# Minibinder mutations against the prolyl-tRNA editing protein ProX

The target was the prolyl-tRNA editing protein ProX from Photobacterium leiognathi.

Target sequence: MNEVFQLLEQLNITYQRYDHPASVSCEDSAKYLPDNLPGLQLRHLFLRDRKKKQFFLFAYNAERKVCLKKLGIMLGVKGLTMASMEDMKSMLHVESGAVSLLAMMNDTEHKVTAVLDKELQTASHFCGVPNSLTSMLIIANEDWMRFFKHIGCEPVFVDAPPRETERVPGTPRRRTMTETEKEEMTKYSHILS

Starting binder: MSLSNMSEKEFIRNLMAGAQGGFPDVEDIEPTEETVESMRKYLRENPERAKQLIEEIKKKYFQ

Structure prediction before any mutation:
């Protein structure tokens, strides 16, 4: 039995469950979810400062684009950057693609700060991933707060700064790769062998 | 004309975004050398996952 579900049952936390094929992006999984999803879909970033003194799990509405440079300034962090795959496994006990606020239950040494966009503070429900590439849970805000309290996590709410929009109309569109660019991409094929 | 020019470091950054899940936008932060090397090791040890991530990058940026 999955430890996330065991803890949710122990806490008497109800949820709505949505199953989908395994995917690598929010856009791919959204194709299998109802248009009127009863909670916010989230994006997560596991972040740290350059010297590995502070770790953050940042969660925000999947529809938003956030300026991470400004977020770092708001958090008082020198050189906000992505945490490594090794940090993700060792601190959150999650595999690639399964990062979510539910993984905070694994931060038993309390080395990770949960940073939530302020929209989550007023949302009625928002999503969590139960250490699975094929399931998403929608949990009520008050049950999220009970979950965080139980695991000793005190979330920090921030007014996540938006990315700057271009002042010039007409955002560049993606284009078809040239033959030269396709050849450039093959330089990464060695990673697969 | 706007041309996309993806360095190895930029490519690794996109793979890391995919590996964390959902391909969050990380264009405005730089990965450390340690983190890049950690990702290279992960990809070598997880070839099927690496394939999935690379295919998704191709779909997102290059069709």
């Amino acid at each position: 039995m999955n430890e996330v579900f065991q803890l949710l049952e122990q806490l008497n936390i109800t949820y709505q469950r949505y199953d989908h094929p395994a995917s690598v992006s929010c856009e791919d999984s959204a194709k299998y979810l109802p248009d009127n999803l009863p909670g916010l879909q989230l994006r997560h970033l596991f972040l740290r400062d350059r010297k590995k003194k502070q770790f953050f799990l940042f969660a925000y509405n999947a529809e938003r684009k956030v300026c991470l440079k400004k977020l770092g300034i708001m958090l008082g962090v020198k050189g906000l950057t992505m945490a490594s795959m090794e940090d993700m496994k060792s601190m959150l006990h999650v595999e690639s693609g399964a990062v979510s606020l539910l993984a905070m239950m694994n931060d038993t040494e309390h080395k990770v700060t949960a940073v939530l966009d302020k929209e989550l503070q007023t949302a009625s429900h928002f999503c969590g991933v139960p250490n699975s590439l094929t399931s998403m849970l929608i949990i009520a805000n008050e049950d999220w707060m009970r979950f965080f309290k139980h695991i000793g996590c005190e979330p920090v709410f921030v007014d996540a700064p938006p990315r700057e929009t271009e002042r010039v109309p007409g955002t560049p569109r993606r284009r078809t790769m040239t033959e030269t660019e396709k050849e450039e991409m093959t330089k990464y094929s060695h990673i697969l062998s | 004309m706007s041309l996309s020019n993806m360095s190895e470091k930029e490519f690794i950054r996109n793979l890391m975004a995919g590996a964390q899940g959902g391909f969050p936008d990380v264009e405005d932060i730089e990965p450390t050398e340690e983190t890049v090397e950690s990702m290279r090791k992960y990809l070598r040890e997880n070839p099927e996952r690496a394939k999935q991530l690379i295919e998704e990058i191709k779909k997102k940026y290059f069709q």

All structures and binding effects described here were predicted by computation, and none was measured in a laboratory.

## S2R+E34V+R44H+K51F

S2R+E34V+R44H+K51F was predicted to be damaging, so the starting binder remained the working design. In the binder's second helix, E34 had formed salt bridges with target R48 and K52, which uncharged valine could not replace. R2 gained packing against target E184, while positions 44 and 51 had little contact before or after. The lost charge pairing was the likeliest cost.

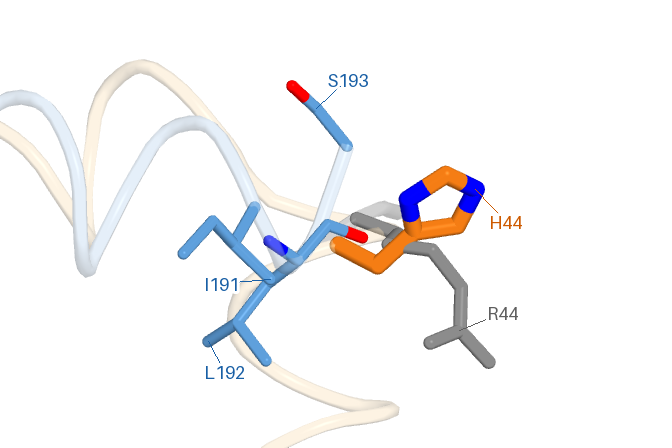
R44H is shown near target I191, L192 and S193, with the old side chain gray, the new one orange and the target's residues blue. Here and below, any dashes link polar atoms that lie close in one sampled model; some don't hold up in repeat predictions, and the text doesn't count them.

## F11N+L43Q

With F11N+L43Q, the modelled interface deteriorated. Binder F11, in the first helix, had rested against target M185 and Y188, and L43, in the second, against target I191. Neither amide kept a steady contact, and binder E8 also let go of Y188. This helical stretch of the target probably suited nonpolar partners better.

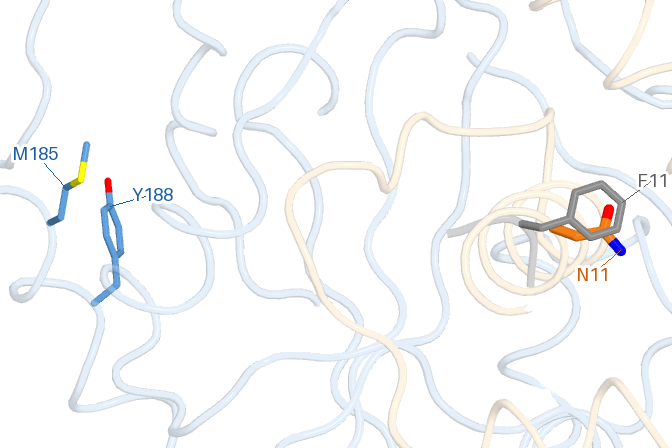
F11N is shown with target M185 and Y188.

## A19S+Q20Y+V26Y+E56H

A19S+Q20Y+V26Y+E56H gave a predicted loss. Binder Q20, in the first helix, had hydrogen-bonded to the backbone of target F46 and packed against F46 and M82. Tyrosine instead met target L45, M88 and the A83 backbone. In the binder's central loop, V26 had nestled against target L45, L68 and M82, but Y26 only grazed L45.

The binder shifted, perhaps to accommodate the rings. A side-chain hydrogen bond from S19 to target S96 and the removal of E56's negative charge near target D28 did not rescue the variant.

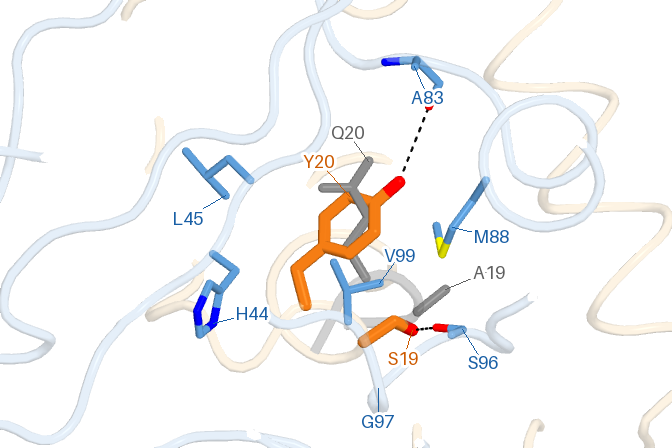
Q20Y and A19S are shown with target H44, L45, A83, M88, S96 and G97.

## V26F+I29M+E34M+L43V

V26F+I29M+E34M+L43V was predicted to be very harmful. No reliable binding arrangement emerged, leaving only the old contacts to interpret. Binder V26 and I29 had both packed on target L68, and a larger ring or a more flexible chain may have fitted poorly there. Methionine also removed the charge of binder E34, and valine shortened the side chain that had reached target I191.

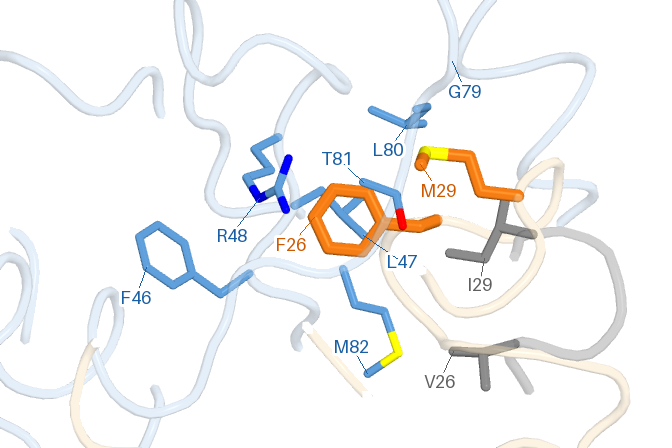
I29M and V26F are shown on the earlier design's pose, near target F46, L80, T81 and M82.

## P24Y+D25E+T32Y+Q63N

P24Y+D25E+T32Y+Q63N was inferior by the score. Binder P24 had packed on target L45, whereas tyrosine found no lasting partner, and binder G22 lost its backbone hydrogen bond to target R43. Proline's rigidity may have helped shape this loop. E25 kept the salt bridge to target R163 and added one to K65, Y32 traded a hydrogen bond to target R48 for packing, and position 63 stayed peripheral. New contacts did not guarantee a predicted gain.

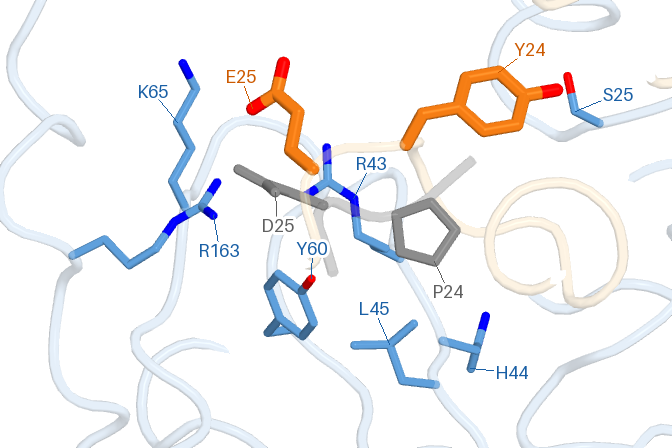
D25E and P24Y are shown with target R43, L45, K65 and R163.

## L43F+K60R

L43F+K60R was predicted to be tolerated, with no clear change, and was not carried forward. Binder position 43 lost its packing on target I191, although binder L15 gained contact with neighbouring L192. In the third helix, R60 formed a salt bridge with target E27 but also approached the like-charged target R43. These gains and losses may have cancelled.

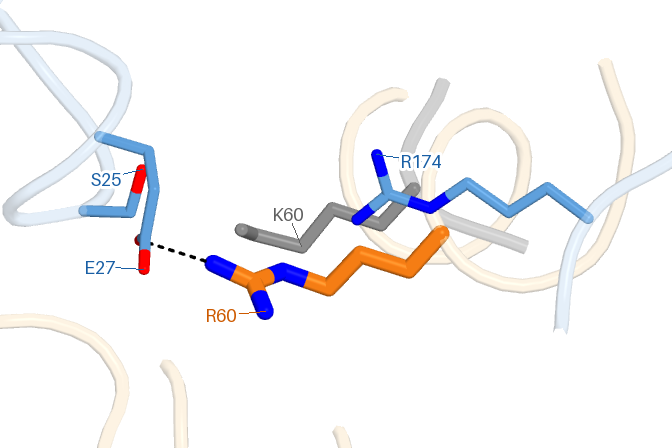
K60R is shown with target S25, E27 and R174.

## Q20W+E34Y

A large predicted loss followed Q20W+E34Y. Tryptophan spread across target M82, A83, S84, M85 and M88 but gave up glutamine's hydrogen bond to the F46 backbone. Binder M16 lost target M82, and V26 lost target L45 and L68, suggesting that the bulky ring disturbed nearby packing. Y34 also forfeited the salt bridges to target R48 and K52, so either mutation could have been responsible.

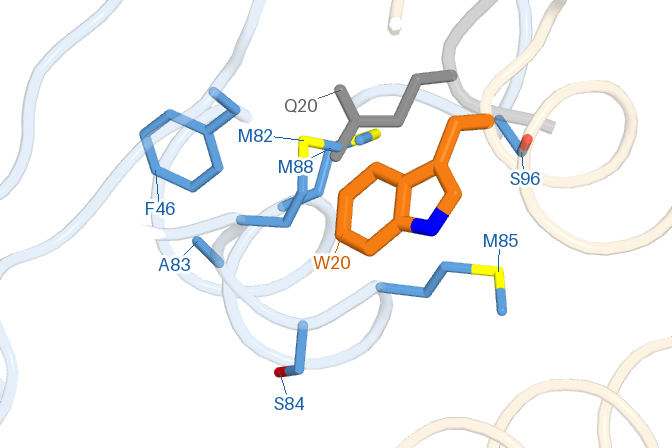
Q20W is shown with target F46, M82, A83, S84, M85 and M88.

## A19E+F23L

The modelled interface deteriorated sharply with A19E+F23L. Binder F23, in the central loop, had lain against target V24 and S25, which leucine merely brushed. Adjacent G22 lost its hydrogen bond to target R43. E19 added side-chain hydrogen bonds to target S96 and G97 but brought a charge beside nonpolar M85 without a salt bridge. Losing the ring's broad surface and stripping water from the carboxylate were both plausible costs.

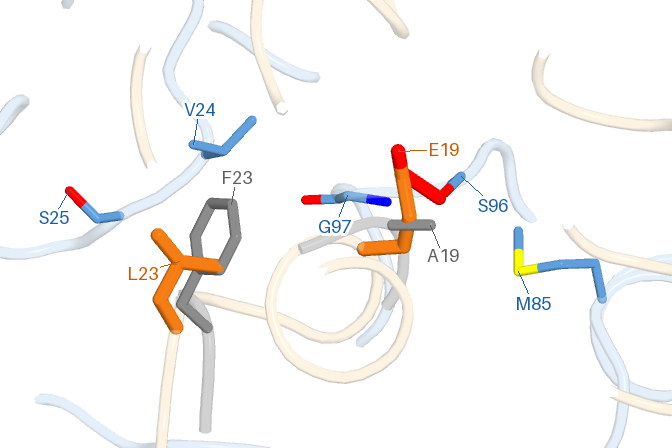
A19E and F23L are shown with target V24, S25, M85, S96 and G97.

## E8K+A19I

E8K+A19I was predicted to be advantageous and became the working design. In the first helix, I19 kept alanine's packing on target M85 and its backbone hydrogen bond to S96, but lost the one to G97. K8, in the opening loop, gave up glutamate's contacts with target Y188.

The additions came elsewhere: binder Q20 packed on target L45, and Y42 reached target K89 and hydrogen-bonded to E95. The benefit may therefore have been indirect, and neither mutation could be credited alone.

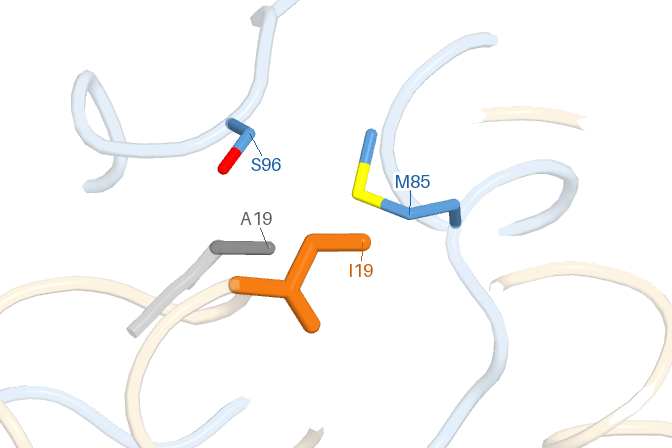
A19I is shown with target M85 and S96.

## S2K+E30Y+E34K+L53N

S2K+E30Y+E34K+L53N was predicted to be severely damaging, and the binder could not be placed reliably. E34K put a positive charge where glutamate had paired with target R48 and K52, which probably caused repulsion. L53N made a side chain that had packed on target V24 polar. Binder S2 and E30 had touched target E181 and T81, respectively, so their replacement may also have mattered.

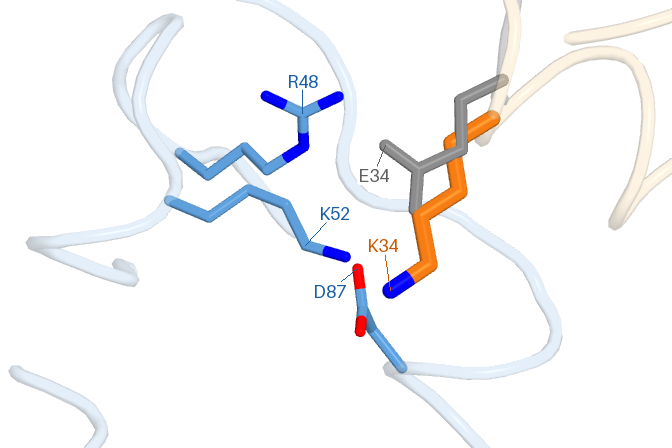
E34K is shown on the earlier design's pose, near target R48, K52 and D87.

## S4N+I19A

S4N+I19A came out as a predicted loss. Alanine restored the backbone hydrogen bond to target G97, but binder Q20 lost target L45, and Y42 lost target K89 and E95. These were the contacts that had arrived with E8K+A19I, suggesting that isoleucine supported them in this setting. N4 only skimmed target R175 and E181, though its effect was not tested separately.

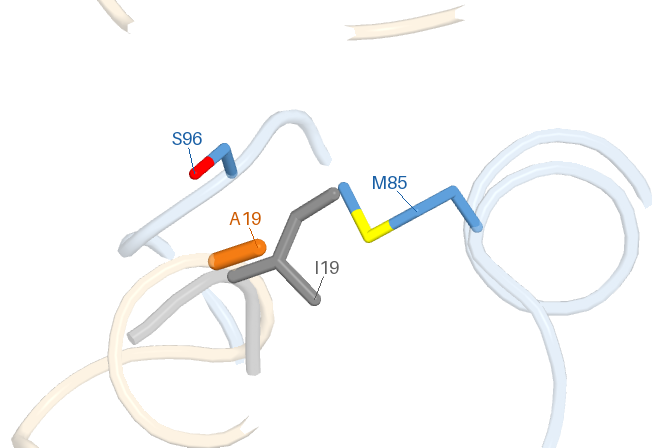
I19A is shown with target M85 and S96.

## E34A+Y42M

E34A+Y42M was far inferior to the working design in the prediction. In the second helix, binder Y42 had packed on target M85, K89 and S96 and hydrogen-bonded to E95 and the S96 backbone. Methionine, lacking the ring and hydroxyl, kept only M85. Alanine abolished the salt bridges to target R48 and K52, so the helix lost polar attachments at both positions, which probably explained the drop.

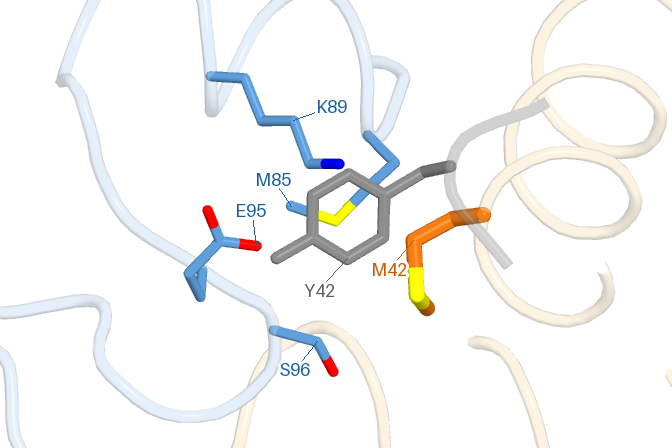
Y42M is shown with target M85, K89, E95 and S96.

## S2P+F23E+E27Q+I29L

With S2P+F23E+E27Q+I29L, the modelled interface became much worse. In the central loop, E23 exchanged the ring's packing on target V24 for a salt bridge to K65, and neutral Q27 lost the bridge to target R163. L29 kept target L68 and T81 and added L80, while P2 lost target E181. The binder shifted and P24 left target L45, suggesting that the altered loop no longer sat as well.

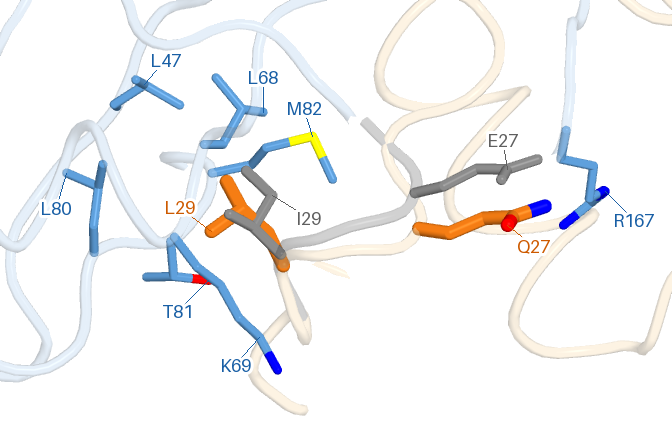
I29L and E27Q are shown with target L68, K69, L80, T81 and R167.

## I19A+T35Q+L53I+E56A

I19A+T35Q+L53I+E56A was predicted to be helpful and became the working design. In the second helix, the longer Q35 kept threonine's hydrogen bond to the target M82 backbone and exchanged contacts with R48 and S84 for a hydrogen bond to T81. In the third, A56 still packed on target V24 and, despite losing a hydrogen bond to S25, may have helped by removing a negative charge near target D28.

I53 lost contact with target V24. A19 kept target M85 and S96, and binder Q20 gained a backbone hydrogen bond to target G97. Since I19A had also appeared in a predicted loss, its value may have depended on the accompanying mutations.

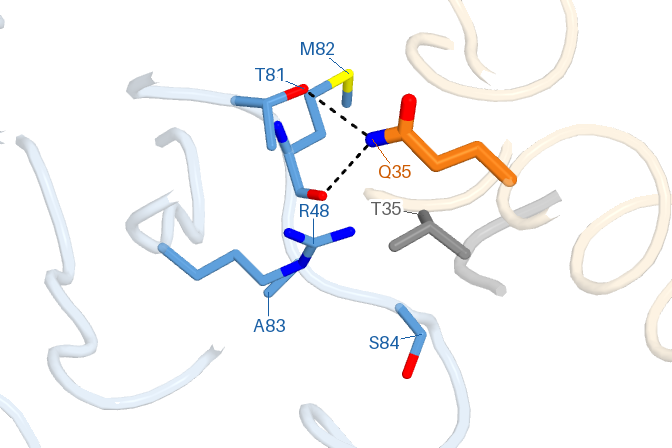
T35Q is shown with target R48, T81, M82, A83 and S84.

## L3N+M16K+A17G+E27L

L3N+M16K+A17G+E27L produced a large predicted loss, with no dependable model of the complex. Binder L3 had packed on target E181 and M185, and M16 on target M82, so polar or charged replacements probably fitted poorly. Leucine could not keep E27's salt bridge to target R163, and glycine may have destabilized the first helix.

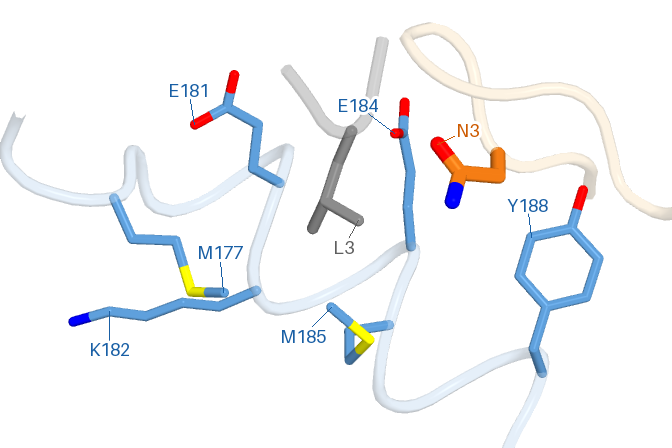
L3N is shown on the earlier design's pose, near target M177, E181, M185 and Y188.

## The final design and what the predictions favored

The best design carried E8K+T35Q+L53I+E56A, with position 19 back at alanine. It was predicted to be far superior to the start, and its interface was modelled with confidence.

Final binder: MSLSNMSKKEFIRNLMAGAQGGFPDVEDIEPTEEQVESMRKYLRENPERAKQIIEAIKKKYFQ

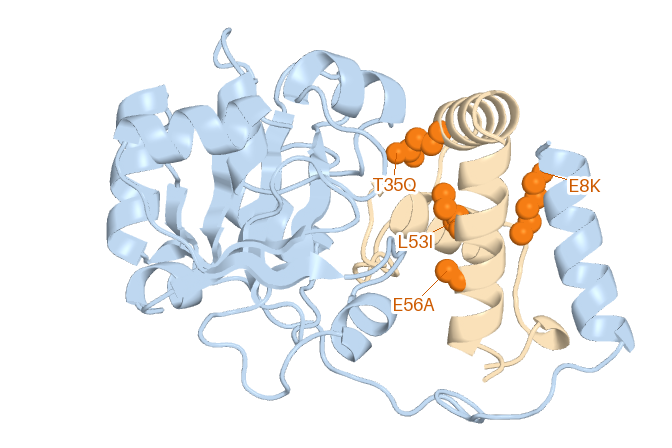
The whole final complex is shown with the target pale blue, the binder pale orange and the side chains that differ from the start as orange spheres.

Because mutations always came in groups, the preferences at single positions remained inferences. The predictions favored a central binder loop with aromatic F23 against target V24 and S25, and compact, nonpolar P24, V26 and I29 across target L45, L68, T81 and M82. Acidic binder D25 and E27 paired with target R163, and E34 with target K52. Every variant that replaced E34 was a predicted loss.

In the binder's helices, they favored glutamines at 20 and 35 to hydrogen-bond with the target backbone, and nonpolar M16 against target M82. Alanine or isoleucine at 19, together with Y42, covered target M85. Hydrophobic binder L3, F11, L15, L43 and F62 lined the target helix carrying M185, Y188 and L192, and an uncharged residue at 56 appeared to suit the surroundings of target D28.

The predictions argued against large rings at binder positions 20, 24 and 26, polar replacements on the hydrophobic patches, and removing the acids that faced the target's basic residues.